# Reshaping a minibinder against an acyl-CoA thioesterase

The binder covered a largely helical surface of an acyl-CoA thioesterase from *Aliidongia*, where nonpolar side chains lay among charged and polar ones beside a strand.

Target sequence: MSSAGFAPPALDPTDRASYHDWVEDVLRYGDVDRQNHVNNVVFASFFENGRVHFLDTVVRPLIEPTDLFALVKITVEFRHEMHHPGTAAVGTRLARLGRSSVAFAQGLFNEGRCVAIAESIVVLMDGENRKSKPWPDEAAVVLQRLADGAA

Starting binder, 94 residues: MRERVRLRAVVEVGDRRVTLTLEVDDISPEERSKLESAFKIAVFFFRRALMRGEPTREDLEEILEILRAYLSGPLRPFAREIVDALERALREAR

Structure prediction before any mutation:
């Protein structure tokens, strides 16, 4: 079975169907300014929740319990404001796998529309010596397939 | 604390609607979390296959390979169960 037979259309980062890992949370009164606009910093917090959920459920079972993650880059495109009350849903998928790193693609959804998208890079770290380390072979196979299927 | 787990997903592409249901017994909390992740992964790739038209046998075998790489130990047989559920869901959606 070739990758050509499983080469779907390019993923639209603003489409909910582009993601398979989801976290939903309730917007808090404290998240908004006096204009009832959710602070942009809070958007990053929601994206973080999404990454943590993905790392905990999909990645952590494939690595050593003492391994750590370091966020080394995040880029956010803000598309629409959010208002209280409401909910925020974050979809997450892998965009690319590096030797010691993974790039995430994420979408943030509120009221049925995409209000922001993000891409971020996380590095796998050895918890004892605090240096980056390559993905274990079995983990790399799984993660590469997830990244390839989504690309 | 082993339980029965029921997982359900509705996949909609265009005017097509496919409902996938998996019900399994004797699952620990640790096993449940991994199984739920595998199920969601399978649904994601299945939706991608539906977007191209009719999922082929090759598409379902690729999903099986992904799930077998992801699941281990006592959970590994569930890779086939998930793909069998996809096949049933396709037949029922006809």
């Amino acid at each position: 079975m070739s990758s050509a037979g499983f080469a779907p259309p390019a993923l639209d980062p603003t489409d909910r169907a582009s993601y398979h890992d989801w976290v939903e949370d309730v917007l808090r009164y404290g998240d908004v300014d006096r204009q009832n606009h959710v602070n942009n910093v809070v958007f990053a917090s929601f994206f973080e929740n999404g990454r943590v959920h993905f790392l905990d459920t999909v990645v952590r079972p494939l690595i050593e319990p003492t391994d750590l993650f370091a966020l080394v880059k995040i880029t956010v495109e803000f598309r629409h404001e959010m208002h209280h009350p409401g909910t925020a849903a974050v979809g997450t998928r892998l965009a690319r796998l590096g030797r010691s790193s993974v790039a995430f693609a994420q979408g943030l959804f509120n009221e049925g529309r995409c209000v922001a998208i993000a891409e971020s890079i996380v590095v796998l770290m050895d918890g004892e010596n605090r240096k980056s380390k390559p993905w274990p072979d079995e983990a790399a196979v799984v993660l590469q397939r997830l990244a390839d299927g989504a690309a | 604390m082993r339980e029965r787990v029921r997982l359900r997903a509705v996949v909609e592409v265009g005017d097509r609607r496919v409902t996938l249901t998996l019900e399994v017994d004797d699952i620990s909390p640790e096993e449940r979390s991994k199984l739920e992740s595998a199920f969601k992964i399978a649904v994601f790739f299945f939706r991608r296959a539906l977007m191209r038209g009719e999922p082929t046998r090759e598409d379902l075998e690729e999903i099986l390979e992904i799930l077998r790489a992801y699941l281990s130990g006592p959970l590994r047989p569930f890779a086939r169960e998930i793909v069998d559920a996809l096949e049933r869901a396709l037949r029922e959606a006809r």

Initially, binder helix 1 lay against target residues including His20, Pro61 and Leu146, while helix 2 met target Val58, Val142 and Arg145. Structures and binding outcomes alike came from computation, not measurement. Each step was compared with the incumbent, the best design so far.

## 1. Arg48Phe/Ile66Lys

Arg48Phe/Ile66Lys was predicted to diminish binding sharply. Binder Arg48, on helix 1, had hydrogen-bonded to the backbone of target Pro9, while Ile66, on helix 2, rested against target Arg145. The variant could not be placed reliably. A lost hydrogen bond or a positive charge beside Arg145 may have been responsible, and the starting design remained the incumbent.

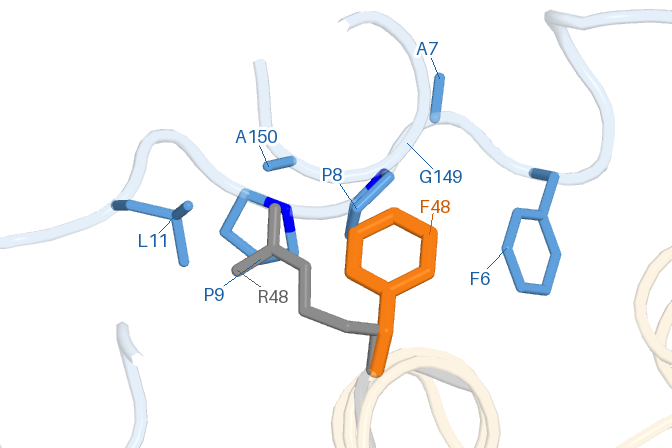
Arg48Phe is overlaid on the earlier pose, with the old side chain gray, the new one orange, and target residues including Pro8, Pro9 and Leu11 blue. Each close-up shows one of several predicted models, with close polar atoms joined by dashes; a bond that most other predictions lack is treated as absent in the text.

## 2. Ser37Gly/Ile66Val/Pro77Gln

Predicted affinity rose with Ser37Gly/Ile66Val/Pro77Gln, which became the incumbent. Local contacts did not explain why: binder position 37 still grazed target Thr57, Val66 still met target Arg145, and position 77, on helix 3, made no lasting contact. The binder did shift, however, and its Lys40 gained a salt bridge to target Asp21. No single change could be credited.

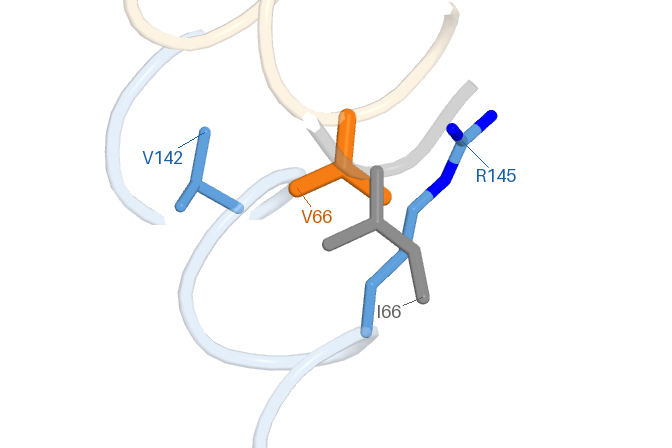
Ile66Val is shown beside target Val142 and Arg145.

## 3. Ser33Thr/Arg48Met

Ser33Thr/Arg48Met was expected to reduce affinity and was dropped. In the shifted pose, binder Arg48 had hydrogen-bonded to the target backbone at Ala17, Ala150 and Ala151. Methionine, whose side chain cannot donate such bonds, only brushed target Gly149. That loss may have mattered, although binder position 33, at the interface's fringe, changed too.

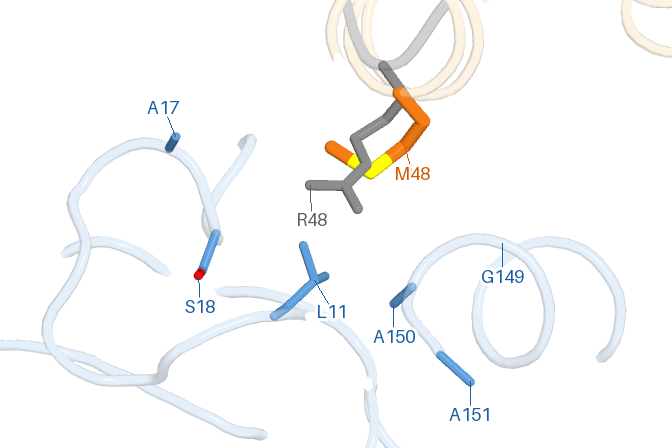
Arg48Met appears with target Ala17, Gly149, Ala150 and Ala151.

## 4. Ser33Ile/Phe45Trp/Tyr70Trp

Ser33Ile/Phe45Trp/Tyr70Trp was predicted to destabilize the complex severely and was discarded. Binder Phe45 had lain against target Arg145 and Leu146. Tyr70, on binder helix 2, had nestled among target Val58, Leu62 and Val142, hydrogen-bonding to the Val58 backbone. The tryptophans may have been too bulky, but no dependable pose emerged to show it.

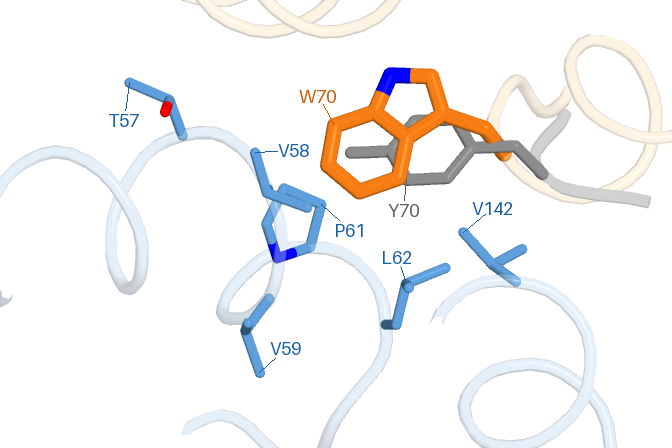
Tyr70Trp is drawn near target Val58, Pro61, Leu62 and Val142.

## 5. Phe45Val

Phe45Val was predicted to be neutral. The smaller side chain lost target Arg145 and scarcely reached Leu146, while binder Arg47 and Arg48 found new contacts that perhaps compensated. The aromatic ring thus seemed dispensable, though the incumbent kept it.

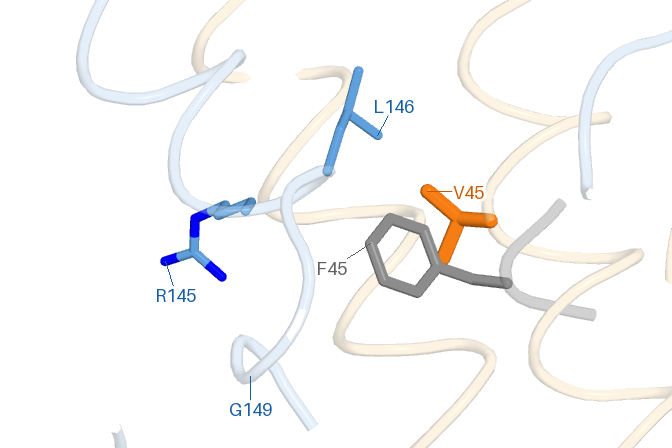
Phe45Val is shown with target Arg145, Leu146 and Gly149.

## 6. Met51Gln

Met51Gln left predicted affinity essentially unchanged. Binder Met51, on helix 1, had leaned on target Ala17, which the more polar glutamine only skimmed. This small nonpolar contact apparently contributed little, and methionine stayed.

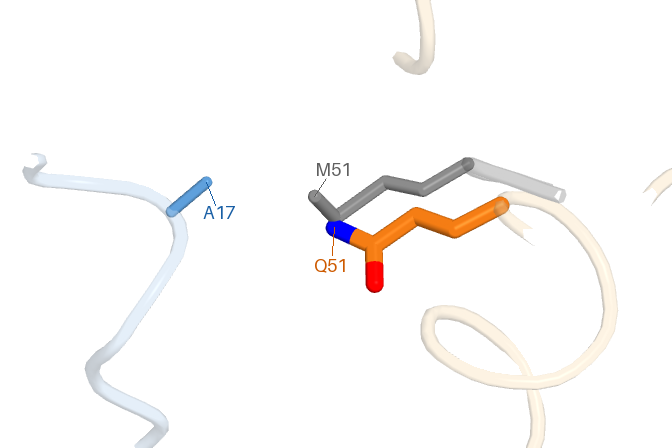
Met51Gln appears beside target Ala17.

## 7. Phe44Met/Arg48Asn

Phe44Met/Arg48Asn was predicted to be neutral and was not adopted. Methionine on binder helix 1 preserved the phenylalanine's contacts with target His20 and Leu146, trading Gly149 and Ala150 for Phe54. The short Asn48 lost the arginine's hydrogen bonds to the target backbone. Either those bonds were less important than step 3 suggested, or the flexible methionine offset their loss.

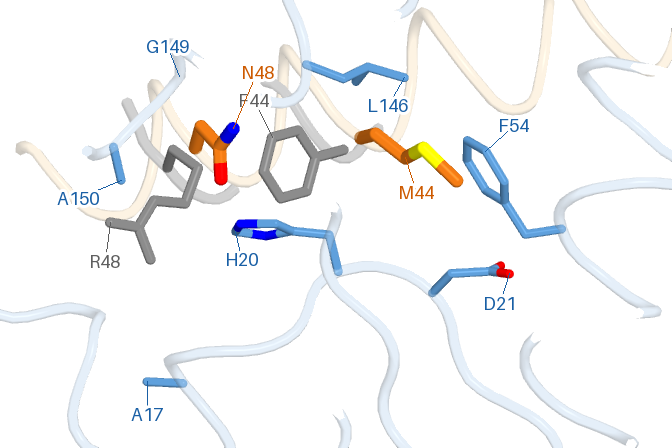
Phe44Met/Arg48Asn is drawn with target His20, Phe54, Leu146 and Gly149.

## 8. Ile41Val

Ile41Val was predicted to boost binding greatly and joined the incumbent. On binder helix 1, isoleucine had touched target Val58 and Leu146, whereas valine, one carbon smaller, kept only Leu146. A lost contact does not itself explain the gain. Possibly the smaller side chain let the helix settle more comfortably against the target.

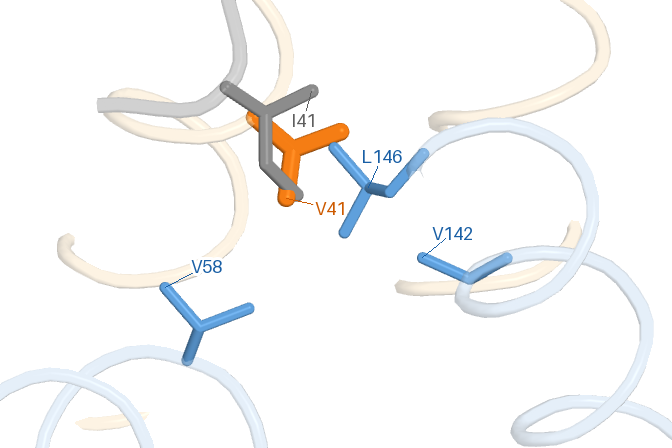
Ile41Val is shown among target Val58, Val142 and Leu146.

## 9. Lys40Leu/Glu65Met

With Lys40Leu/Glu65Met, predicted affinity fell steeply, and the incumbent stood. Lys40, on binder helix 1, had formed a salt bridge with target Asp21 and a hydrogen bond with Thr57. Glu65, on helix 2, had paired with target Arg145. The nonpolar replacements lost these bonds, and a new bridge from binder Glu62 to Arg145 was apparently insufficient compensation.

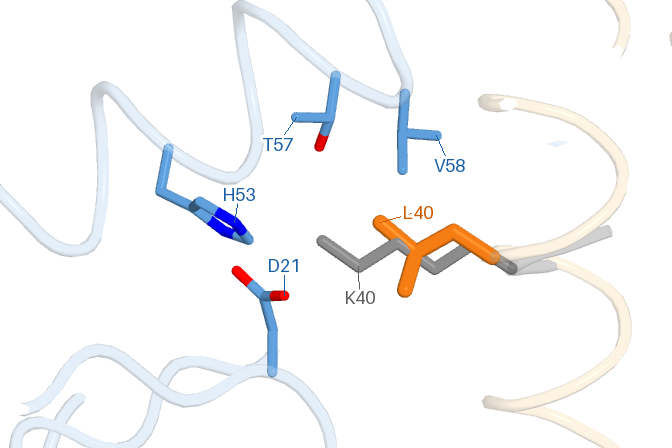
Lys40Leu appears with target Asp21, His53, Thr57 and Val58.

## 10. Lys40Ile

Lys40Ile was predicted to be strongly deleterious and was rejected. Isoleucine lay against target Thr57 and Val58 but offered neither the salt bridge to Asp21 nor the hydrogen bond to Thr57. This step isolated binder position 40, suggesting that nonpolar contact could not substitute for lysine's charged tip.

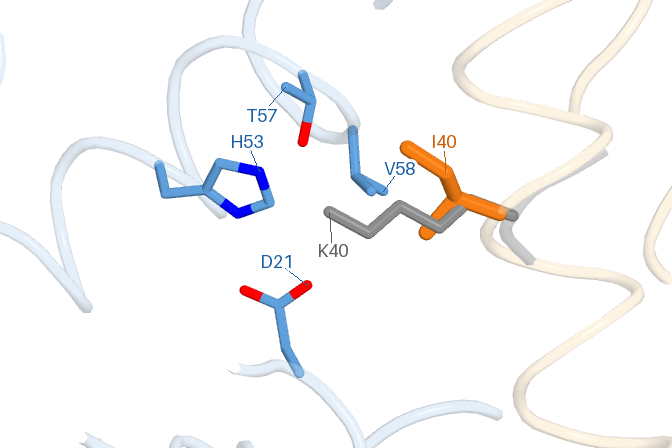
Lys40Ile is drawn beside target Asp21, His53, Thr57 and Val58.

## 11. Val41Phe/Arg48Phe

Val41Phe/Arg48Phe was expected to reduce affinity greatly, so neither change was kept. In the incumbent, Val41 touched target Leu146 and Arg48 now hydrogen-bonded to the backbone of target Gly149. The variant's placement was uncertain. Crowding at position 41 would fit step 8, but the two changes could not be separated.

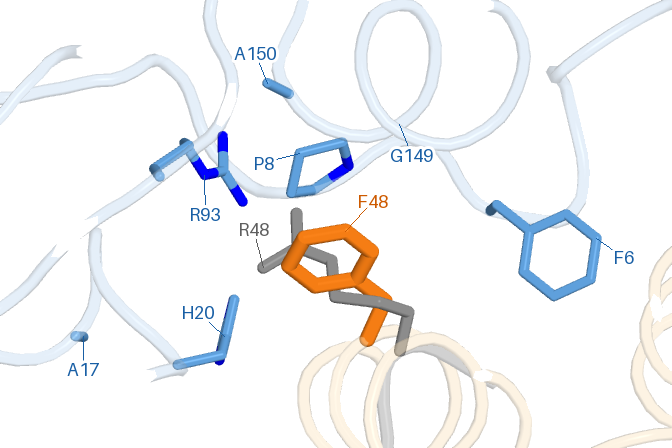
Arg48Phe is shown with target Ala17, His20 and Gly149.

## 12. Glu62Gln/Ala69Arg/Tyr70Leu

Glu62Gln/Ala69Arg/Tyr70Leu, all on binder helix 2, was predicted to destabilize the complex markedly and was set aside. Glu62 had only grazed target Arg145, Ala69 had sat against target Val141, and Tyr70 had spanned target Val58, Pro61, Leu62 and Val142. Without a trustworthy new pose, the arginine's bulk and the loss of tyrosine's ring and hydrogen bond both remained plausible causes.

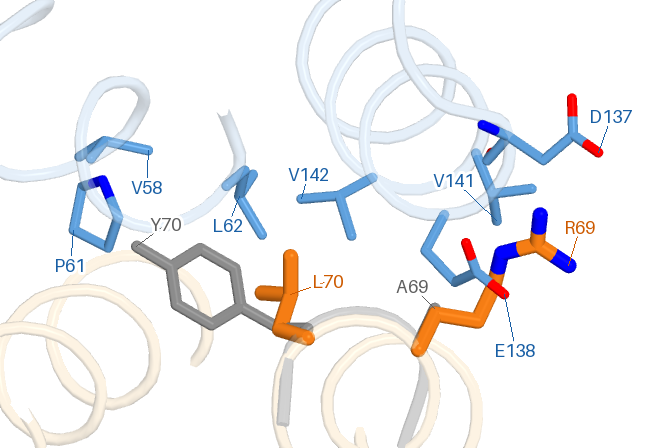
Ala69Arg/Tyr70Leu is overlaid on the earlier pose near target Val58, Leu62, Val141 and Val142.

## 13. Lys40Tyr/Arg48Tyr

Lys40Tyr/Arg48Tyr was predicted to diminish binding substantially, leaving the incumbent in place. Binder Tyr48 exchanged the bond to target Gly149 for contact with His20 and a hydrogen bond to Arg93. Binder Tyr40 met target Thr57 and Val58 but lost the Asp21 salt bridge. Given step 10, losing lysine could have accounted for the decline.

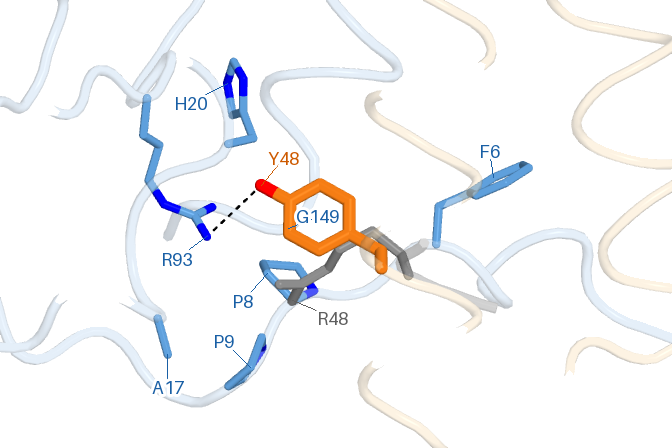
Arg48Tyr appears with target His20, Arg93 and Gly149.

## 14. Thr21Ser/Arg48Trp

Thr21Ser/Arg48Trp was expected to enhance affinity and became the incumbent. Binder Trp48 gave up the backbone hydrogen bond but spread across target His20, Leu146 and Gly149. Binder position 21, on strand 2, had no persistent target contact before or after. The broad indole ring was therefore the likelier contributor, although it was never tested alone.

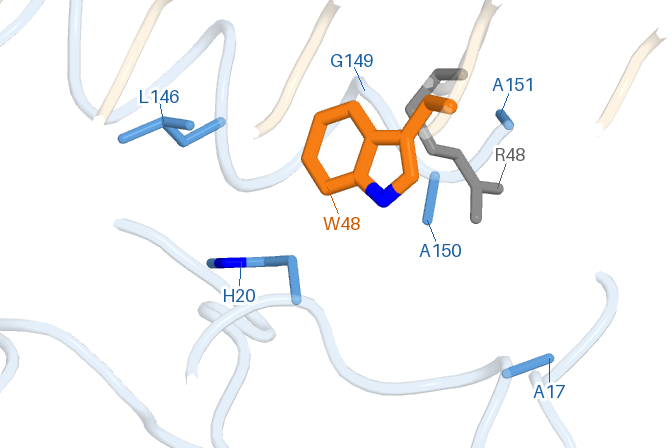
Arg48Trp is drawn with target His20, Leu146 and Gly149.

## 15. Val41Leu

Predicted affinity fell sharply with Val41Leu, so valine was retained. Leucine reached target Val58 and Val142 as well as Leu146. Meanwhile, binder Lys40 lost a hydrogen bond to target His53, and binder Val66 and Ala69 parted from target Val142 and Val141, respectively. The larger side chain may have wedged the surfaces apart, gaining contacts at its neighbors' expense.

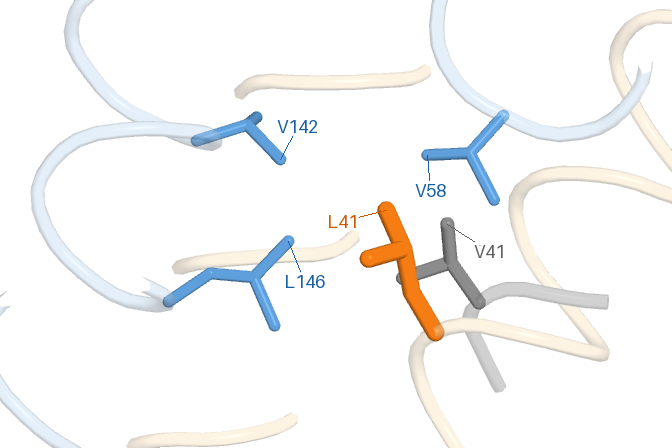
Val41Leu is shown among target Val58, Val142 and Leu146.

## What this target wants from a binder

The best design came from step 14 and carried Thr21Ser/Ser37Gly/Ile41Val/Arg48Trp/Ile66Val/Pro77Gln. Its interface was modelled with confidence, and its predicted affinity was far above that of the start.

Final sequence: MRERVRLRAVVEVGDRRVTLSLEVDDISPEERSKLEGAFKVAVFFFRWALMRGEPTREDLEEILEVLRAYLSGPLRQFAREIVDALERALREAR

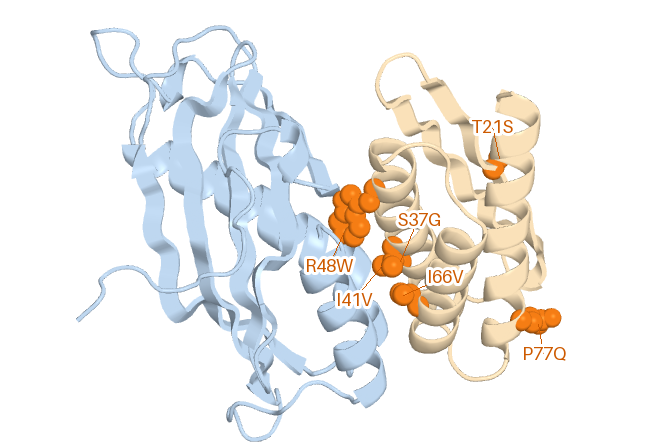
The whole final complex shows the target in pale blue and the binder in pale orange, with side chains differing from the start as orange spheres.

On binder helix 1, the predictions most clearly favored lysine at position 40, pairing with target Asp21, and a compact valine at 41, against target Leu146. Nonpolar Phe44 and, less certainly, Trp48 suited the surface around target His20 and Leu146. Binder positions 45 and 51 tolerated valine and glutamine, respectively.

On helix 2, the favored design offered acidic Glu62 and Glu65 to target Arg145, small nonpolar Val66 and Ala69 to target Val142 and Val141, and the ring and hydroxyl of Tyr70 to the patch around target Val58. These binder positions changed only in combinations, so their individual importance remained uncertain.

The predictions argued against uncharged replacements for Lys40 and side chains larger than valine at 41. More tentatively, they disfavored replacing Tyr70 or putting long, positively charged side chains at 66 and 69.